Substitutions in a nanobody designed against ClpS

The target is the ATP-dependent Clp protease adaptor ClpS from Chloroflexota: MTASETTTRTAPAEIATPDSGQQVAPRYHLVLIDDDYHTYAYVIEMLGRIFGYGKEKAFALARIVDTEGRVIVETAGHEQVTRNQDKIHGYGADPRIPTSQGSMSALVEEAP

The starting nanobody, numbered sequentially along its chain, is: QWQLVESGGGLVQAGGSLRLSCTASGFTFSDYDMGWYRQTAGNEREWVAFILLGGSTFYADSVKGRFTISRDNAKNTVYLQMNSLKPEDTAVYYCAAIVSLNAFRFHWGQGTPVTVSS

Co-folded model of the target and the binder:
Amino acid sequence: MTASETTTRTAPAEIATPDSGQQVAPRYHLVLIDDDYHTYAYVIEMLGRIFGYGKEKAFALARIVDTEGRVIVETAGHEQVTRNQDKIHGYGADPRIPTSQGSMSALVEEAP
Amino acid sequence: QWQLVESGGGLVQAGGSLRLSCTASGFTFSDYDMGWYRQTAGNEREWVAFILLGGSTFYADSVKGRFTISRDNAKNTVYLQMNSLKPEDTAVYYCAAIVSLNAFRFHWGQGTPVTVSS
């Protein structure tokens, strides 16, 4: 008596499946932090290069980091946000600002 | 020593136009992004438009299609052409030299008042 494969009439098959494969990995925010050593042009170029964002989206994110001190630039799995954090930290100084000595900072925060 | 002096404000009827100017001195104007902000009494300054080095321009949604920012590096001047003015555009307009992302580090002009009557 197999449970319920006969597709007839009586609905067979209920399969109680373990939920082991449905666990969702925690999501993370990659957060770009404001500073005095990078320009709007730098942020637009960097976000375009790292994330493929167009100028309008990248500018909107730059406006938020300017006005709020921080902005979420990506929400994804831990491995992805960590790789992109490394790209932000390796992007380099802003040549438009003589006192710029390195990259902007980004933080990884766990999403609720 | 950085100076930004706005001019061109005044009273205008709704639907009218004004052109604001901001003349800079005391720094190498052509090295900086420039912008316009506006402020109504009791509120924080609201971003209006930027013109970046390289010529890219960006506008607040409330002014897109009506306002145009431009610059003339030979005259050390940035402009804001304001068309199809609405009473909601009434504010003091400030020019800014944008030295970094951090707006506390911007250099600001003294402002030019604009009043749009209905």

All structures and changes in binding described here are computed predictions, not laboratory measurements.

1. The first substitution is I98V, in the nanobody's CDR3, where isoleucine rests against target Y40. This variant is predicted to bind about as well as its parent, the starting design. Valine still reaches Y40, so the methyl group it lacks seems to matter little. The parent is kept.

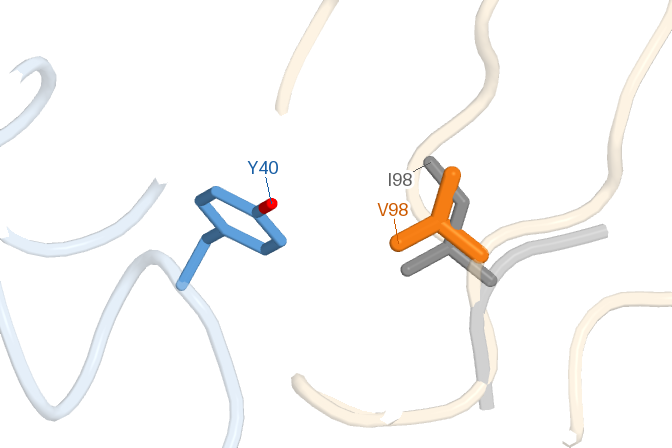
I98V beside target Y40, with the old side chain in gray, the new one in orange and the target residue in blue. Each close-up shows one of several predicted models, with close polar atoms joined by dashes; the discussion ignores those that don't recur across predictions.

2. Consider F106H, at a CDR3 phenylalanine that only grazes target D66. It greatly improves predicted binding. Histidine hydrogen-bonds to D66, and binder N102 and A103 gain backbone hydrogen bonds to the same residue, while binder L101 trades packing against target V65 for H38. A polar ring probably suits the carboxylate better than a phenyl ring does, and may help seat the loop. This variant becomes the parent.

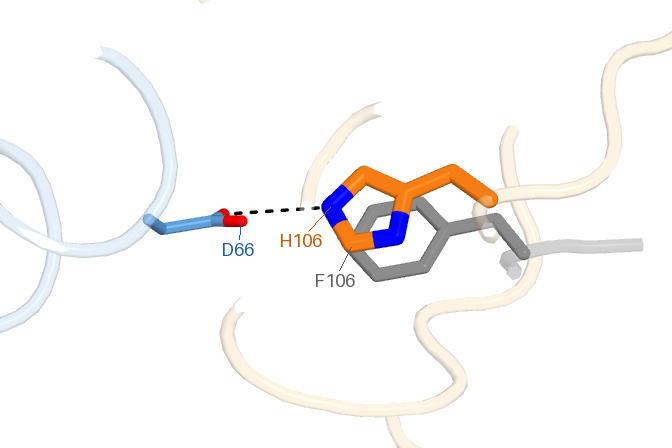
F106H next to target D66.

3. Here L53A+A103S is examined. L53, in CDR2, has no lasting contact with the target, while A103, in CDR3, hydrogen-bonds through its backbone to target D66. Modelled binding is enhanced. A53 also stays clear of the target. S103 loses the bond to the D66 backbone but still bonds to that residue and now lies against it, and binder L52 leaves target Y40. A closer fit around D66 may help, though neither substitution can be credited alone. Both are carried forward.

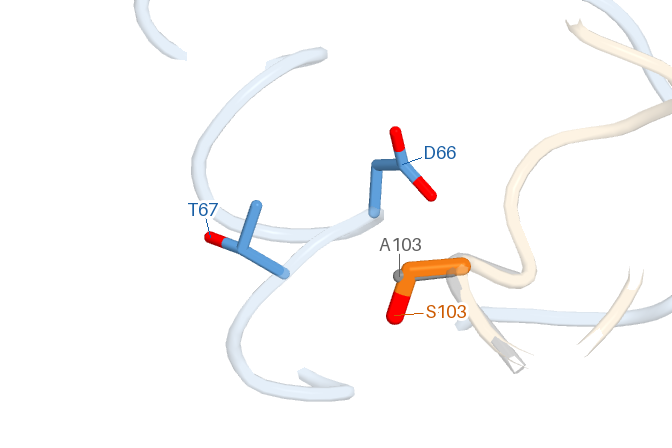
A103S with target D66 and T67.

4. F50L replaces a CDR2 ring that sits against target Y40 and F59. Under this substitution, predicted affinity moves downward. Leucine touches the same aromatic residues, so the contacts do not explain the loss. The parent keeps F50.

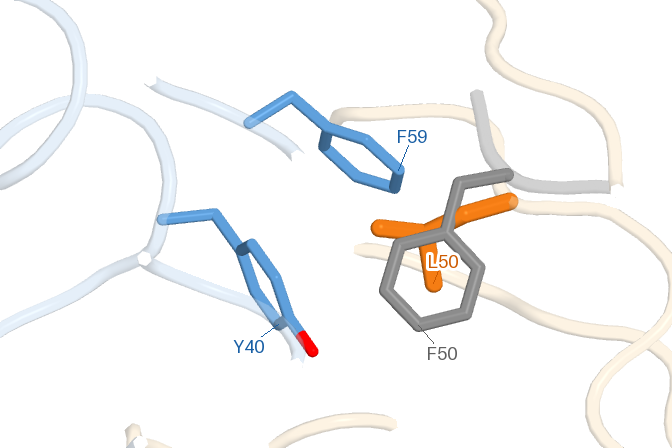
F50L with target Y40 and F59.

5. R105K changes a CDR3 arginine that lies against target D36 and forms a salt bridge with it. The variant is expected to be as effective a binder as the parent. Lysine preserves both the contact and the salt bridge, which suggests that either positive group can serve this aspartate. R105 stays.

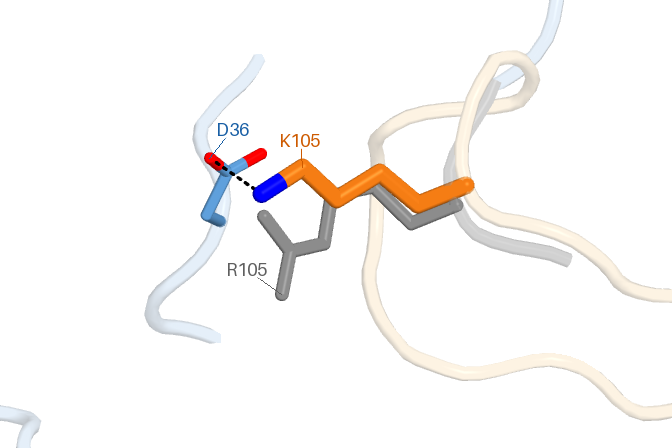
R105K beside target D36.

6. Consider L101R+H106R, both in CDR3. In the parent, L101 shares a backbone hydrogen bond with target H38 and nestles among H38, T39, Y40, V43 and M104, while H106 bonds to target D66. The pair greatly worsens predicted binding. R101 forms salt bridges with target D34 and D35 but leaves T39, V43 and M104. R106 forms a salt bridge with D66, yet binder N102 and S103 lose their backbone bonds to it. The new charge pairs apparently cannot repay the lost packing and backbone bonds, and neither substitution is kept.

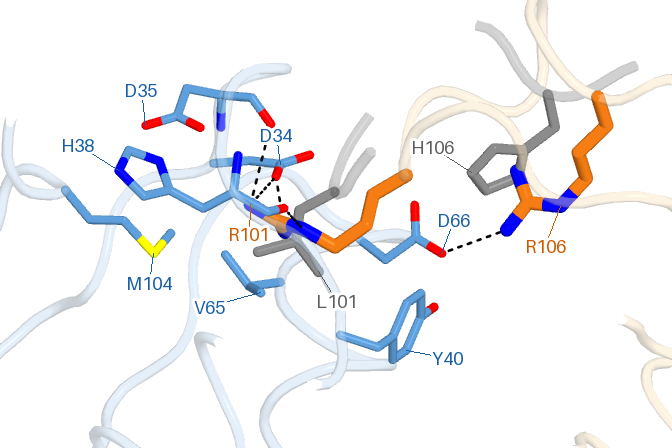
L101R+H106R among target D34, D35, H38, Y40, V65, D66 and M104.

7. Here F50V is examined, again replacing the CDR2 ring that meets target Y40 and F59. Computed binding is essentially unaffected. Valine holds on to F59 and no longer reaches Y40. An aromatic ring therefore seems optional here, although the contacts do not show why valine is tolerated when leucine is not. The parent is unchanged.

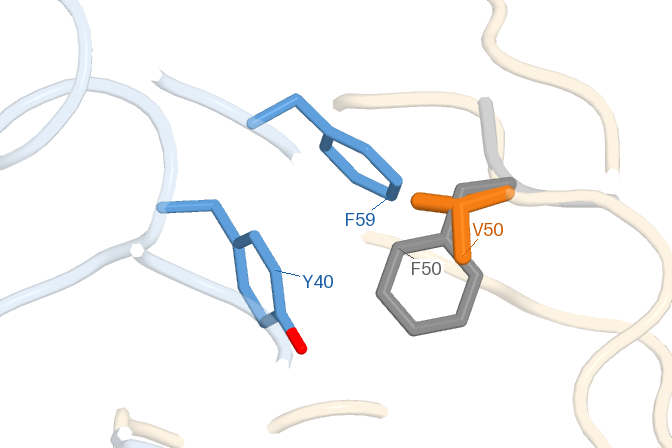
F50V with target Y40 and F59.

8. F58M alters a CDR2 phenylalanine that lies across I44, K55, E56 and F59, all in helices of the target. With this substitution, predicted affinity falls steeply. Methionine keeps K55 and F59 but loses I44 and E56. Although it is hydrophobic too, a thin, flexible chain probably covers this surface less well than a broad, rigid ring. F58 is retained.

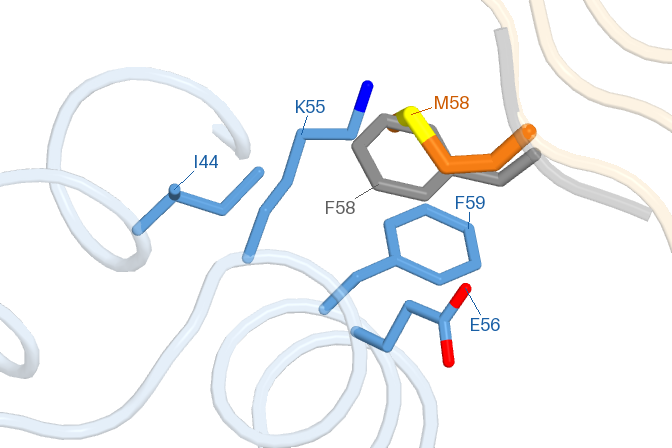
F58M with target I44, K55, E56 and F59.

9. F58Y+H106N adds a hydroxyl to that same ring and replaces the histidine that bonds to target D66. This variant is predicted to be a weaker binder than the parent. Y58 touches target I44, K55 and F59 but not E56, and N106 makes no stable contact. Binder N102 loses its backbone bond to D66, while binder S103 gains a hydrogen bond there. Asparagine may be too short to stand in for histidine, but the tyrosine could also contribute. The pair is set aside.

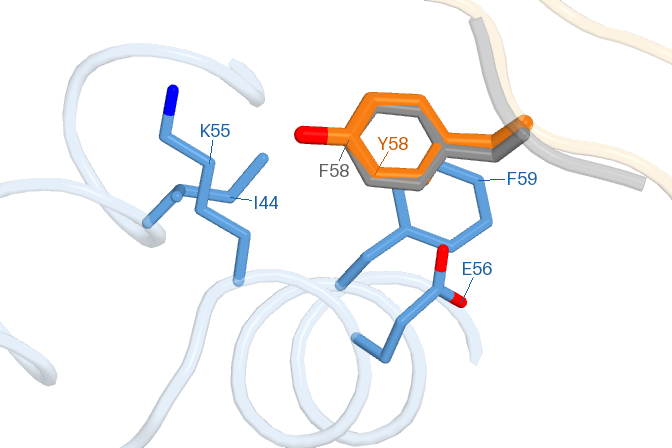
F58Y with target I44, K55, E56 and F59.

10. Consider F58N+N102K. F58 covers the target's helical patch around I44 and F59, and N102, in CDR3, hydrogen-bonds to target D36 and, through its backbone, to D66. Together the substitutions make modelled binding much worse. N58 touches only F59. K102 lies along target D34, D35 and D36 with no salt bridge and without the asparagine's bonds, though binder S103 gains a bond to D66. Given F58M, losing the ring is a likely cause, but this variant does not separate the two changes. Neither is adopted.

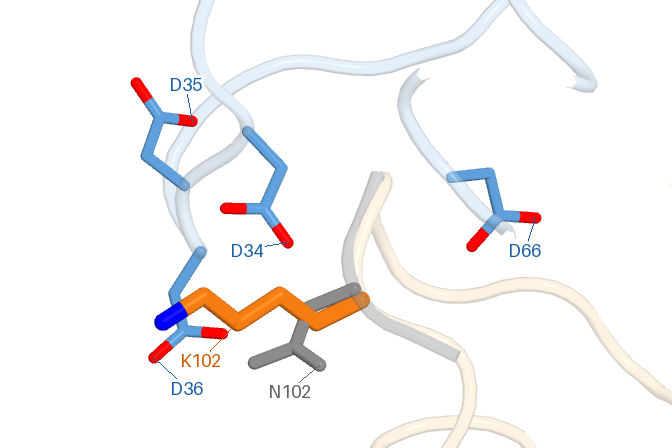
N102K with target D34, D35, D36 and D66.

11. Here L101H is examined, at the leucine seated among target H38, T39, Y40, V43 and M104. Predicted binding is greatly diminished. Histidine keeps the backbone bond to H38 and much of the packing, and adds a hydrogen bond to target D34. Binder N102 settles against target D34 and D36 but loses its backbone bond to D66. Burying a polar ring beside nonpolar side chains plausibly costs more than the new bond returns. The parent keeps its leucine.

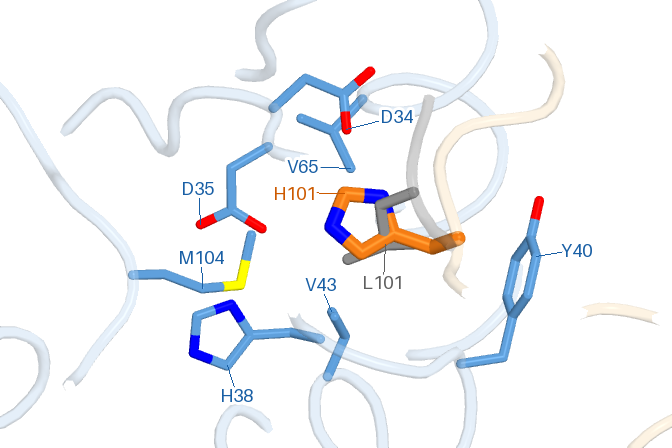
L101H among target D34, D35, H38, Y40, V43, V65 and M104.

12. S56L enlarges a CDR2 serine that only brushes target K55. Under this substitution, computed affinity hardly moves. Leucine does lean on K55, but contact with a flexible lysine side chain is probably worth little. S56 remains in the parent.

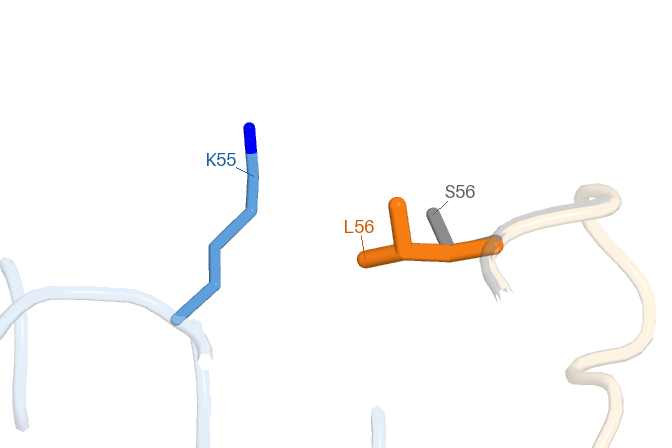
S56L beside target K55.

13. L101I puts an isomer in place of the leucine that bonds to the target H38 backbone and reaches V43 and M104. The variant is predicted to bind about as well as the parent. Isoleucine keeps that bond and the packing with target H38, Y40 and V43, exchanging T39 and M104 for A62, V65 and D66. The site seems to accept another aliphatic shape when the backbone stays anchored. The parent stands.

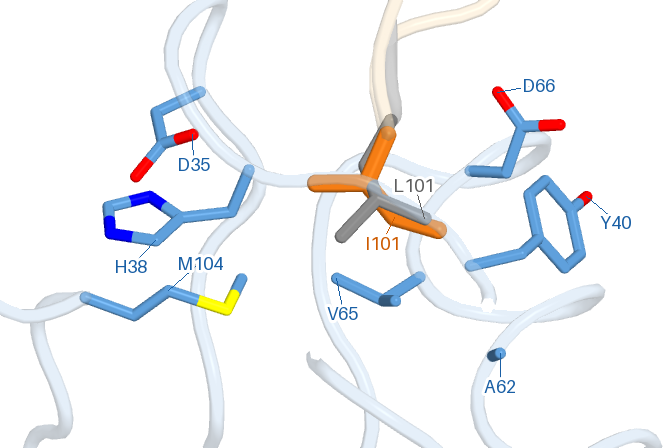
L101I among target D35, H38, Y40, A62, V65, D66 and M104.

14. Consider L101R+N102S, which replaces both the leucine anchored at target H38 and the asparagine bonded to target D36 and D66. It sharply worsens predicted binding. R101 forms a salt bridge with target D34 and bonds to the H38 backbone, but the backbone-to-backbone pairing is gone, as is packing with Y40, V43 and M104. S102 scarcely reaches D36, and binder S103 and H106 lose their bonds to D66. The loop appears to be unseated, and neither change is kept.

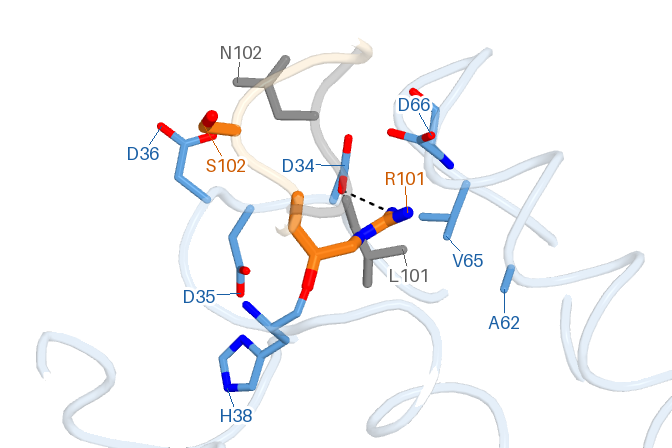
L101R+N102S with target D34, D35, D36, H38, A62, V65 and D66.

15. Here N102Y is examined, changing only the asparagine that bonds to target D36 and D66. Modelled binding is about the same. Tyrosine gives up those bonds, but lies against D36 and pairs its backbone with that of target D35, while binder S100 gains a hydrogen bond to D36. The gains may simply offset the losses. N102 is retained.

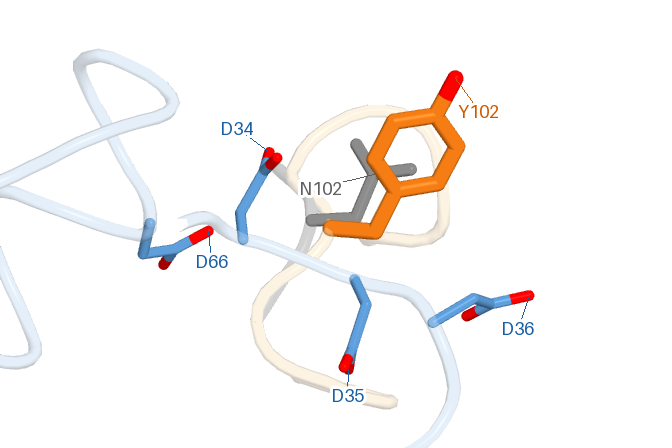
N102Y with target D34, D35, D36 and D66.

16. L101R now comes alone, at the leucine surrounded by target H38, T39, Y40, V43 and M104. Under it, predicted affinity drops a long way. Arginine again forms a salt bridge with target D34, and still touches T39, Y40 and V43, but loses M104 and the backbone-to-backbone bond with H38. Binder S103 and H106 let go of target D66. This substitution is thus enough for a large loss, perhaps because reaching for the acidic loop pulls CDR3 out of position. The parent is unchanged.

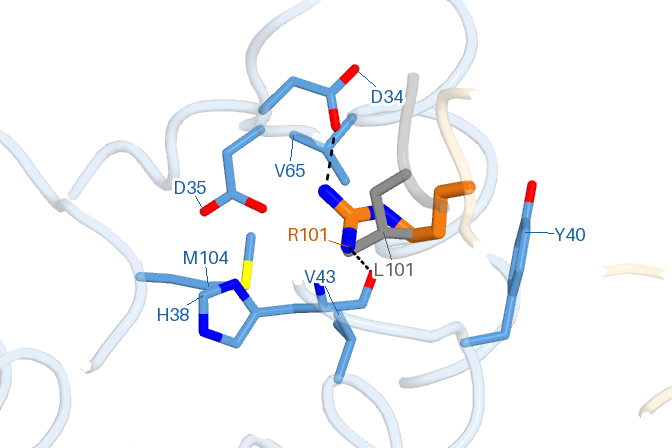
L101R among target D34, D35, H38, Y40, V43, V65 and M104.

17. V99K lengthens a CDR3 residue that makes only glancing contact with target I97. This variant is predicted to be a stronger binder than the parent. Lysine lies against I97 and hydrogen-bonds to the backbone of target R96, and binder N102 adds packing with target D36. The long chain probably provides the reach to this target loop, with its methylenes packing and its amine bonding. This variant becomes the parent.

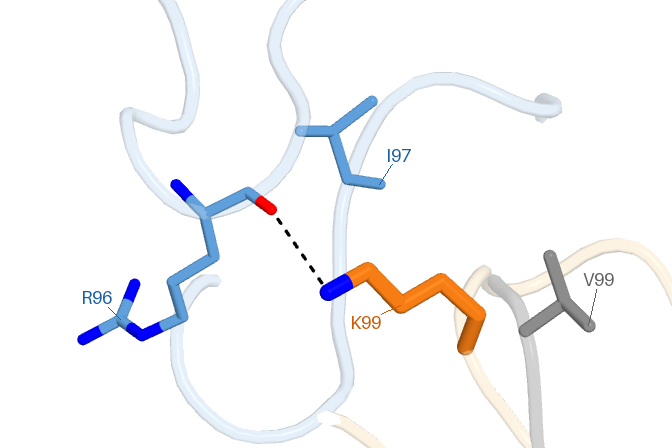
V99K with target R96 and I97.

18. Consider I98F+L101Y. In the new parent, I98 touches target Y40, and L101 sits among target H38, T39, Y40, V43, V65 and M104. The pair worsens computed binding. F98 leaves Y40 and only skims target D66. Y101 keeps the H38 backbone bond, packs widely and bonds to the backbone of target A62. Elsewhere, binder L52 meets target A41 and binder K64 pairs with target E56, but binder K99 loses its bond to R96 and binder R105 its salt bridge with D36. The larger rings may shift the binder, though their separate effects are unknown. Neither is carried forward.

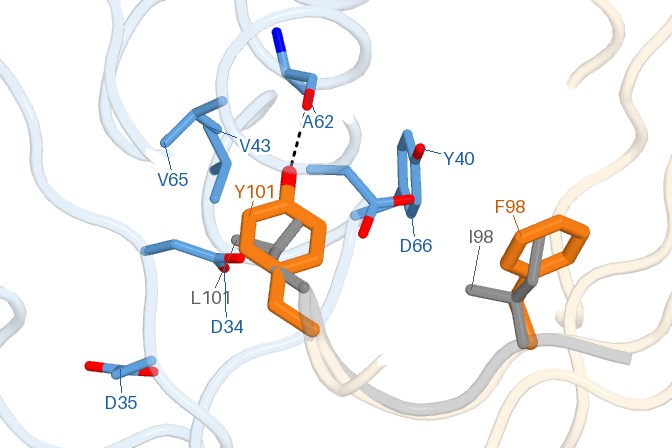
I98F+L101Y with target D34, D35, Y40, V43, A62, V65 and D66.

19. Here S100N+L101V is examined, changing a CDR3 serine that rests on target D36 and the neighbouring leucine anchored at target H38. Predicted binding is essentially unaffected. N100 stays against D36 and bonds to its backbone, while binder N102 loses its packing there. V101 keeps the H38 backbone bond and touches target Y40, V43 and D66, a smaller patch than leucine covers. Valine may be sufficient, or the new bond may make up for it. The parent is kept.

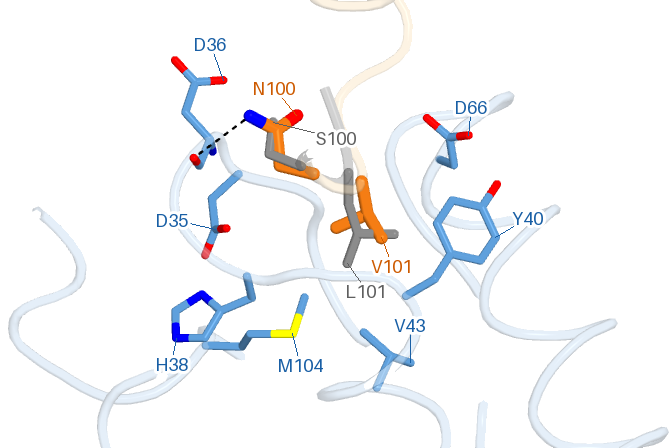
S100N+L101V with target D35, D36, H38, Y40, V43, D66 and M104.

The best design of the series carries L53A+V99K+A103S+F106H. It has a confidently modelled interface and is predicted to bind far better than the start: QWQLVESGGGLVQAGGSLRLSCTASGFTFSDYDMGWYRQTAGNEREWVAFILAGGSTFYADSVKGRFTISRDNAKNTVYLQMNSLKPEDTAVYYCAAIKSLNSFRHHWGQGTPVTVSS

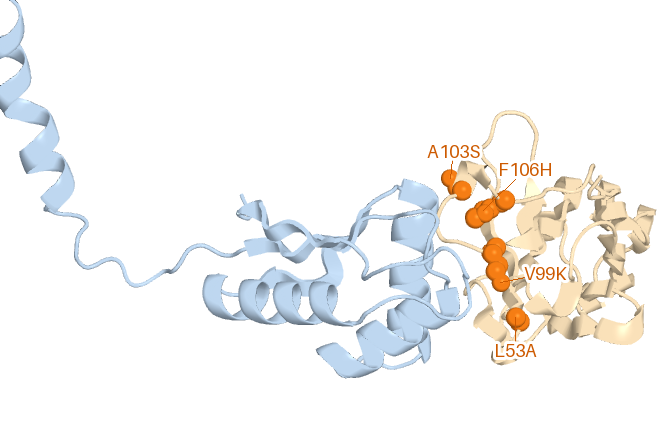
The final complex, with the target in pale blue, the binder in pale orange and the side chains that differ from the start as orange spheres.

Against ClpS, the predictions favor an aliphatic residue at binder position 101, leucine or isoleucine, lying against target Y40 and V43 with its backbone bonded to H38. They favor phenylalanine at binder position 58, across target I44, K55 and F59. Binder W47, F50 and I98 complete the nonpolar face over target Y40, F59 and R63, and valine is tolerated at either 50 or 98.

Around that core, the predictions favor well-placed polar groups on the binder: histidine at 106 and the backbone at 103 for target D66, arginine or lysine at 105 for target D36, and lysine at 99 for target R96 and I97. They disfavor arginine or histidine at 101, methionine at 58 and leucine at 50. In particular, a new salt bridge or hydrogen bond to the target's acidic loop is not expected to pay if it takes the place of the aliphatic anchor at 101.